The target, a bacterial RelE/ParE family toxin from a type II toxin-antitoxin system: MKREVVLSPAATRQFRALRAYDQGLLREAMKTQLQDDDAMQENRNRFRLRRPSEFADFELRARDLRVFYRVAQDQVQVALIGRKRGNALIVEGRRFVL

The starting nanobody: EVQLVESGGGLVQPGGSLTLSCAASGFTLGNGYVAWYRQAPGKKRELVAGIFLHSFTLYMDSVKGRFTISRDNAKNSVYLQMNSLRAEDTAVYYCATDYTTGGRYVFGGEFLWGQGTLVTVSS

Backbone model:
Amino acid sequence: MKREVVLSPAATRQFRALRAYDQGLLREAMKTQLQDDDAMQENRNRFRLRRPSEFADFELRARDLRVFYRVAQDQVQVALIGRKRGNALIVEGRRFVL
Amino acid sequence: EVQLVESGGGLVQPGGSLTLSCAASGFTLGNGYVAWYRQAPGKKRELVAGIFLHSFTLYMDSVKGRFTISRDNAKNSVYLQMNSLRAEDTAVYYCATDYTTGGRYVFGGEFLWGQGTLVTVSS
């Protein structure tokens, strides 16, 4: 059954800060990989985060874009969106190390 | 009432340390995204550190290794441990979080800000 993909307020800010091409790329990736497929199943684009907890936390990779999400009930909840640059993540136009 | 309250700011000498606290009241922070921002006089507000999901953290380059963000769900609070402080760290520090009614992420929620706490690093 398909799950609704919802962006947190922070993720919405980060999505809107992307250029239109990247918004399009990410929208398609979220539709095909999160909404229309099993967002909890790992594959070449979806990975369980290295520090698993009682929460199912995942990363979606679309080119150099990264979407950090969790699955709760019938929703895929996107918590953060960034761009991978080397060992860093670009978030809200600034470079951050993980 | 729903709010975030920062505390722990003050005057400290270069090389000193401070611990900032961000306490939520009226709602539960949980494992939601919480970020510390800072704004120096005449400058834009900038993201300093964030914690999201369970324990995934990120830091701006200039503070990595000096600042540590952490979460204490039992106290409904997030902390910023600031060590090896420099004059350039002088700013009003704000915590901010995704606010969602009922503890769910929903489109149309808001990014809730605290009132800020002043950190001054000076001899």

The site combined target strands with a helix carrying P9, A10 and R13. The nanobody's CDR2 lay against a hydrophobic patch including target L80, F96 and L98, its CDR3 met the helix, and its framework formed salt bridges with target R94 and R95. All structures and binding effects here were computed, not measured. Numbering is sequential along each chain, with no antibody scheme.

## Round 1: N31M and L53Y

Combining N31M with L53Y was a predicted setback. N31 in CDR1 had rested on target F55, and L53 in CDR2 on target D57. Both replacements were larger, so crowding was plausible, but the variant could not be placed reliably enough to tell. The start remained the working design.

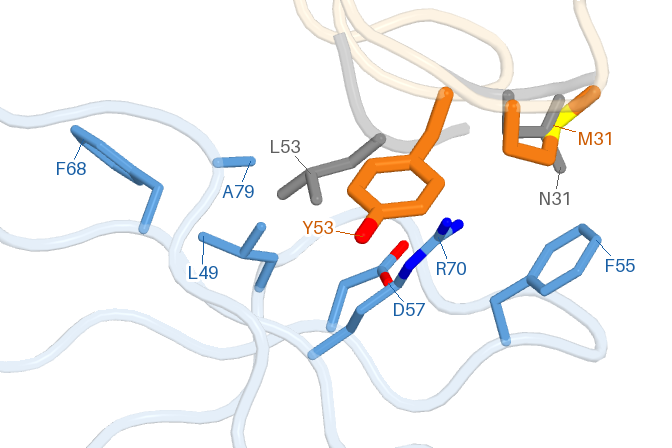
Overlay of N31M and L53Y near target F55 and D57, with old side chains gray, new ones orange and target residues blue. Only one of the repeated predictions is pictured each time, with dashes for its possible hydrogen bonds; the text counts only contacts that most of the models share.

## Round 2: Y33F and L53H

With Y33F and L53H, the complex was expected to be less stable, and both were dropped. Y33 in CDR1, which had touched target A10, lost its hydroxyl, while a polar ring replaced the leucine beside target D57. No dependable structure emerged, and neither mutation could be blamed alone.

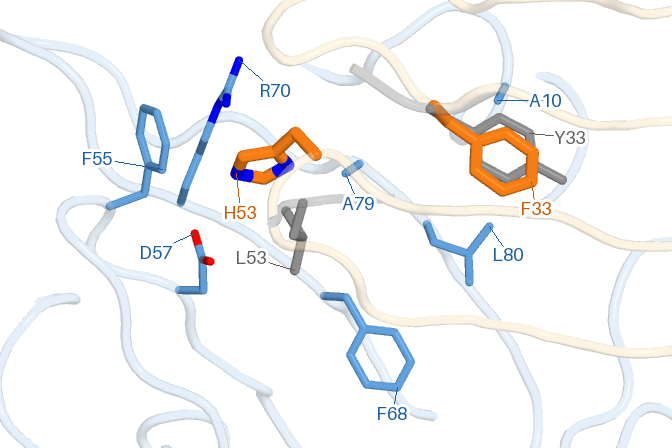
Overlay of Y33F and L53H near target A10, F55 and D57.

## Round 3: H54K and L58S

The interface with H54K and L58S was predicted to be worse than the working design's. In CDR2, H54 had contacted target S53, and L58 had lain against target L80 and F96. A small, polar serine probably covered that hydrophobic pair poorly, though the binding geometry was uncertain and the lysine may have contributed.

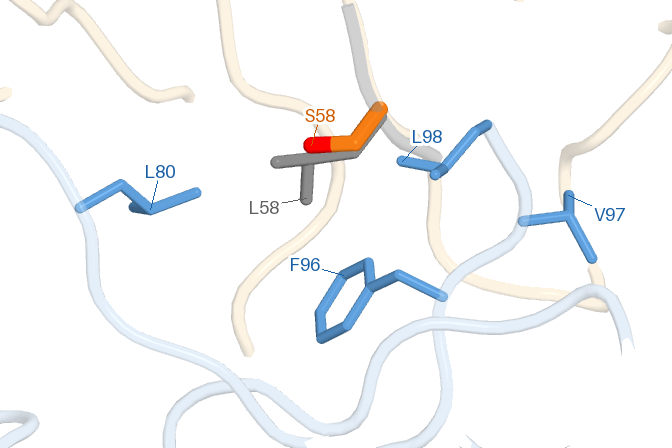
Overlay of L58S beside target L80 and F96.

## Round 4: F56G

F56G was a likely step backward for predicted binding. This CDR2 ring had nestled against target F68 and L98. Glycine removed the side chain and allowed more backbone freedom; either could have mattered, but the variant's contacts were unresolved.

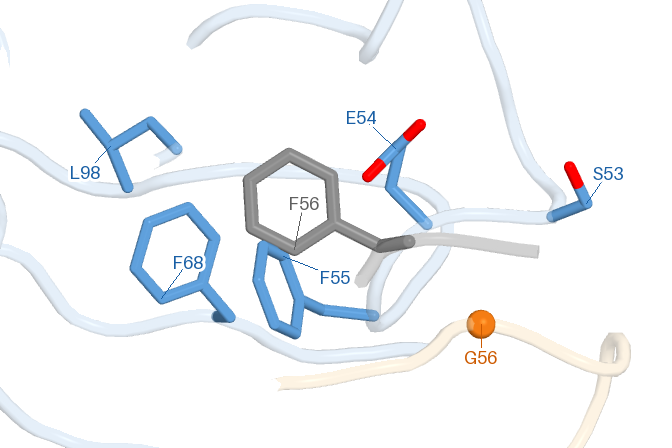
F56G with target F55, F68 and L98.

## Round 5: F56V

With F56V, the modelled complex was less stable. Valine preserved hydrophobic character but presumably lacked the ring's reach toward target F68 and L98. This variant also had no reliable placement, and the binder kept F56.

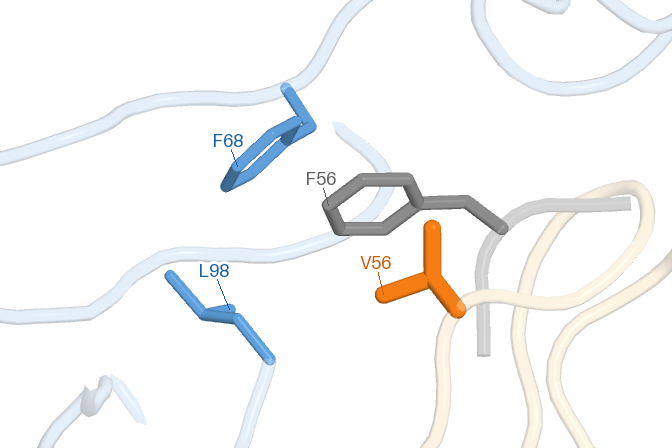
F56V beside target F68 and L98.

## Round 6: L53I and Y59F

L53I plus Y59F gave a poorer predicted interface than the working design, which stayed unchanged. Y59 in CDR2 had made a backbone-to-backbone hydrogen bond with target V97, which phenylalanine could also form. That cast some suspicion on the beta-branched isoleucine near target D57, but no trustworthy structure was available to check.

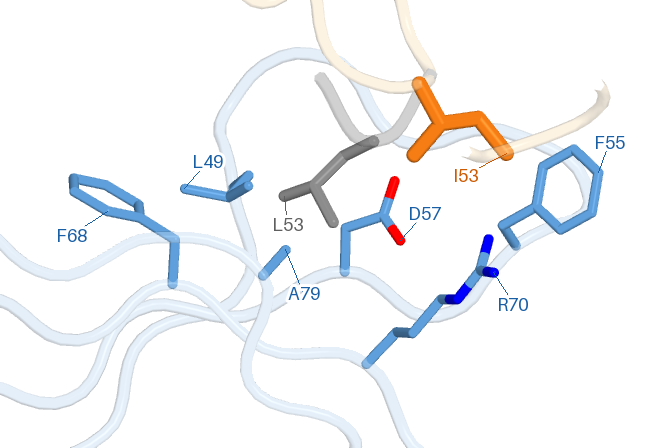
Overlay of L53I near target F55, D57 and F68.

## Round 7: L53G and V106N

L53G with V106N was a predicted improvement, and both entered the working design. G53 gave up leucine's contact with target D57 and only grazed E54. In CDR3, V106 had made no consistent contact, while N106 brushed target L7, S8 and P9.

More happened nearby. Binder F52 and F56 gained packing against target F55, and binder F107 against target L7, while binder H54 left target S53 and F56 left target F68. Removing the leucine may have let CDR2 settle differently, although the two mutations were never separated.

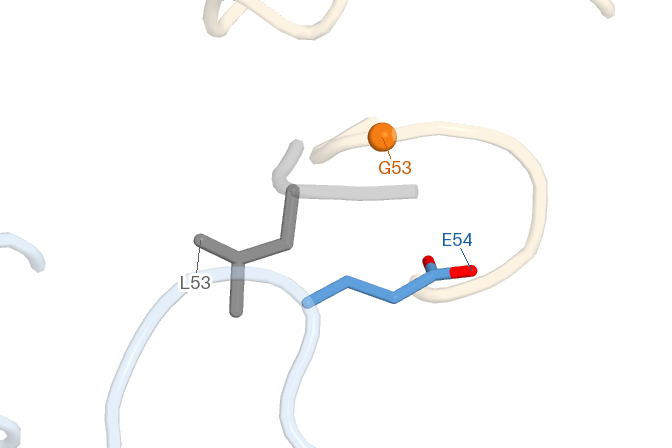
Overlay of L53G beside target E54.

## Round 8: F56M and D98L

With F56M and D98L, the complex was expected to be far less stable. Binder F56 had contacted target F55 and L98, while D98 in CDR3 had sat against target P9 and hydrogen-bonded to the backbone of A10. The discarded variant lost both an aromatic ring and a hydrogen-bonding side chain, and had no clear binding orientation.

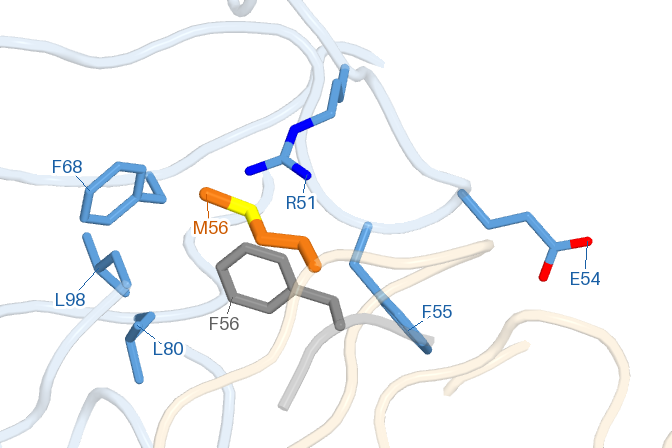
F56M among target F55, L80 and L98.

## Round 9: F52W and G108Y

The predicted interface with F52W and G108Y was better than the working design's, so both were carried forward. W52 in CDR2 kept the same target partners, F55 and L80, perhaps covering them more fully with its larger ring system. In CDR3, G108 had skimmed target L7, and Y108 found no regular partner in this model. The contacts did not establish which mutation helped.

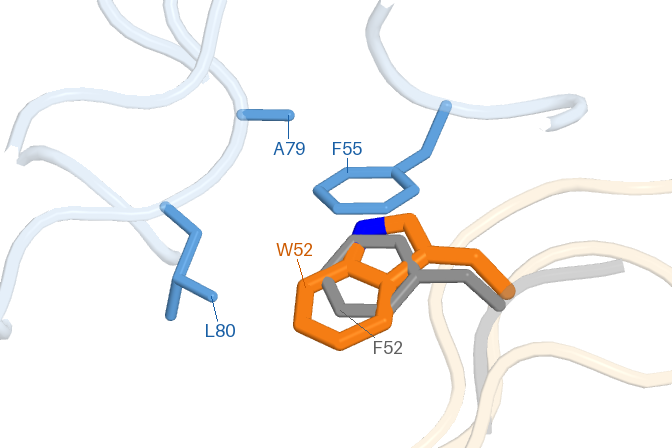
F52W with target F55, A79 and L80.

## Round 10: F56V and Y59F

F56V with Y59F was a predicted setback, and neither was kept. V56 still touched target F55, F59 retained the backbone bond to target V97, and binder W52 even gained contact with target E54. Those contacts did not explain the loss, though it agreed with valine's earlier result at position 56.

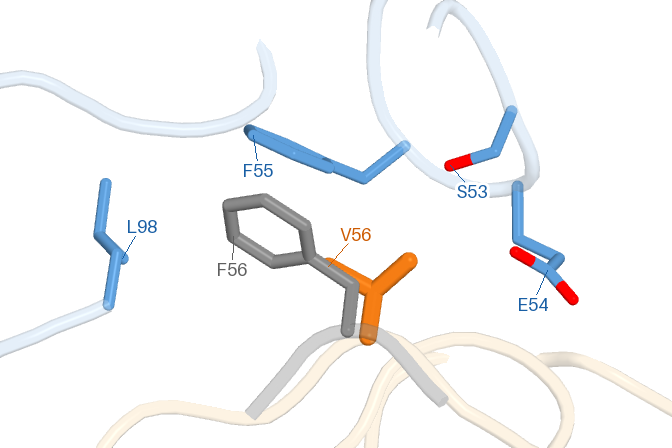
F56V near target E54, F55 and L98.

## Round 11: E110F

Once the binder acquired E110F, the modelled complex was more stable, and the mutation joined the working design. This CDR3 position made only glancing contact with target P9 before and after. With no new packing evident, the benefit may have come from removing a charge or changing how the loop was supported.

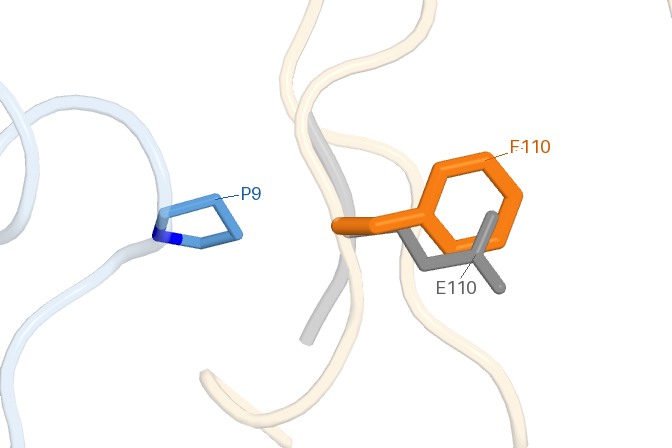
E110F beside target P9.

## Round 12: N31S and W52L

N31S plus W52L gave a far worse predicted interface than the working design. S31 kept asparagine's hydrogen bond and packing with target E54 and added contact with F55. L52 still reached target F55 but lost L80, and binder F56 also came off target F55. New contacts from binder L47 to target V91 and binder D98 to target A10 did not compensate. Thinner CDR2 packing seemed the likeliest cause, though W52L was not tested alone.

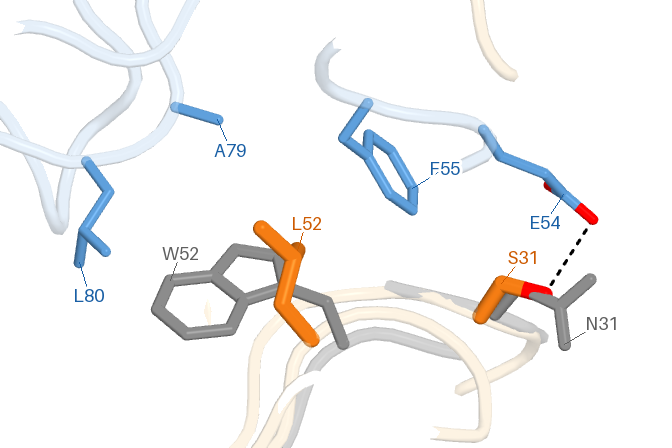
N31S and W52L with target E54, F55 and L80.

## Round 13: F107Y

F107Y was a wash in the predictions, so F107 stayed. Either CDR3 ring lay across target V6, L7, S8 and Q77, suggesting that the hydroxyl added little. Elsewhere, binder H54 gained a backbone hydrogen bond to target E54 and binder Y105 reached target A72, while binder N31 lost its hold on E54.

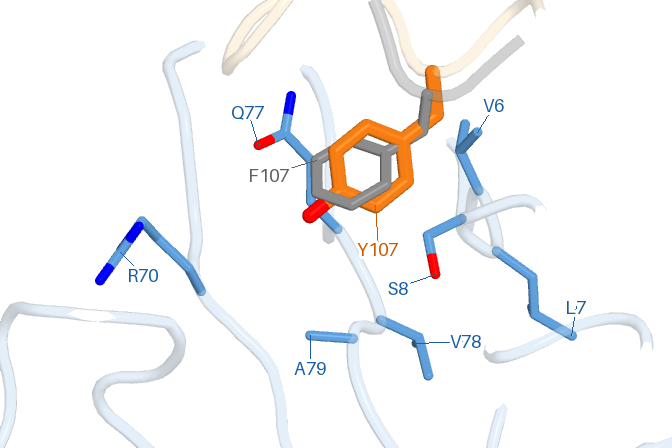
F107Y with target V6, L7, S8 and Q77.

## Round 14: D98L

With D98L alone, the complex was expected to be much less stable, and the binder could not be positioned with confidence. Aspartate had touched target P9 and bonded to the backbone of A10. A carboxylate suits the exposed amides at the start of a helix, whereas leucine's side chain cannot accept a hydrogen bond, which plausibly explained the large loss.

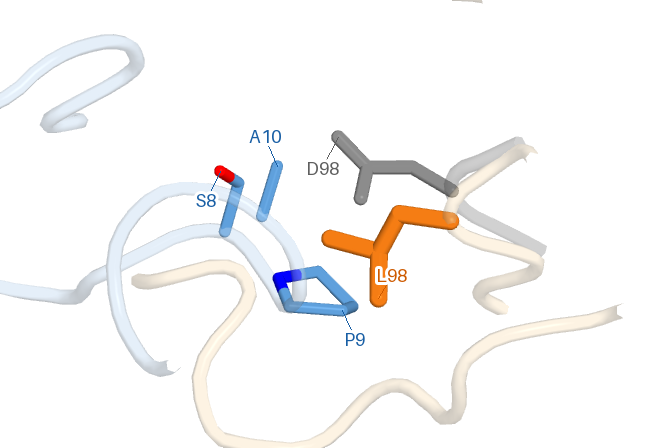
Overlay of D98L near target S8, P9 and A10.

## Round 15: F110M

The predicted interface with F110M was about equal to the working design's, and F110 was retained. Methionine, like phenylalanine, merely brushed target P9. The tie suggested that replacing glutamate with something nonpolar mattered more than having a ring.

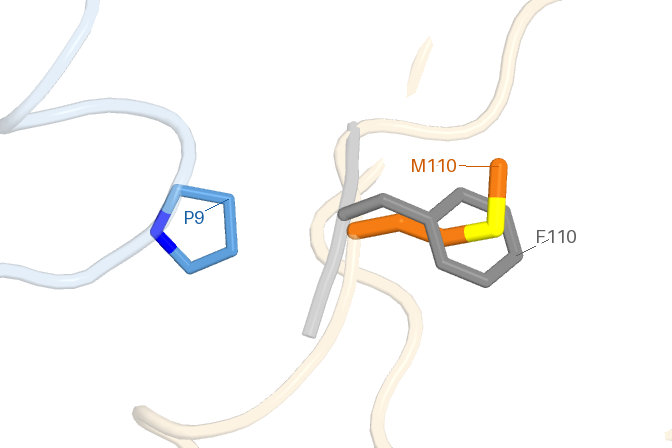
F110M beside target P9.

## Round 16: W52S and G109Y

W52S with G109Y was a large predicted setback. Serine removed the ring that had covered target F55 and L80, while tyrosine added bulk to CDR3 where glycine had just reached target P9. Lost packing or crowding could have been responsible; the modelled arrangement was too uncertain to say.

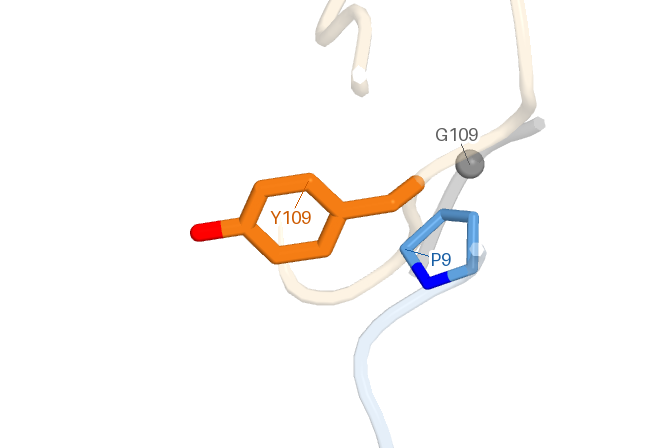
Overlay of G109Y beside target P9.

## The overall picture

The best design carried F52W, L53G, V106N, G108Y and E110F, and ranked far above the start in predicted binding: EVQLVESGGGLVQPGGSLTLSCAASGFTLGNGYVAWYRQAPGKKRELVAGIWGHSFTLYMDSVKGRFTISRDNAKNSVYLQMNSLRAEDTAVYYCATDYTTGGRYNFYGFFLWGQGTLVTVSS

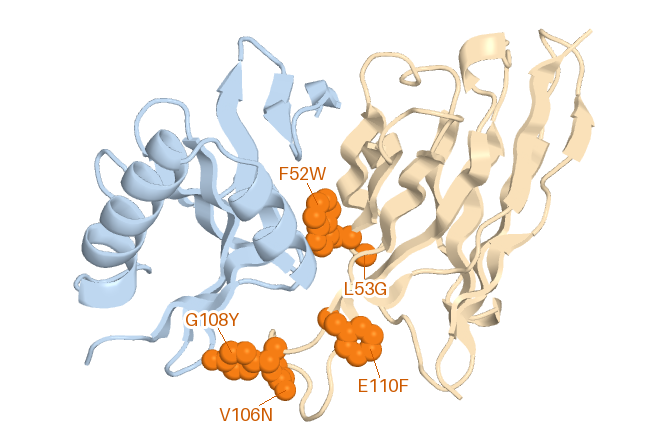
The whole final complex, with the target pale blue, the binder pale orange and side chains that differ from the start as orange spheres.

Its interface was modelled with confidence. In that model, binder Y108 did have partners, hydrogen-bonding to target E4 and resting on V6.

The predictions favored large aromatics at binder positions 52 and 56 over target F55 and L80, with hydrophobic L58 alongside. In CDR3 they favored aspartate at 98 for the start of the target helix, accepted either phenylalanine or tyrosine at 107, and preferred a nonpolar residue to glutamate at 110. The best design also retained binder Y59's backbone bond to target V97, packing from binder L47 and M60 on target F96, and salt bridges from binder E46 and D61 to target R94 and R95, though those framework positions were never varied.

The clearest things to avoid were leucine at binder position 98 and glycine or valine at 56. On evidence from paired mutations only, the predictions also disfavored shrinking 52 or 58, and preferred glycine to bulkier residues at 53.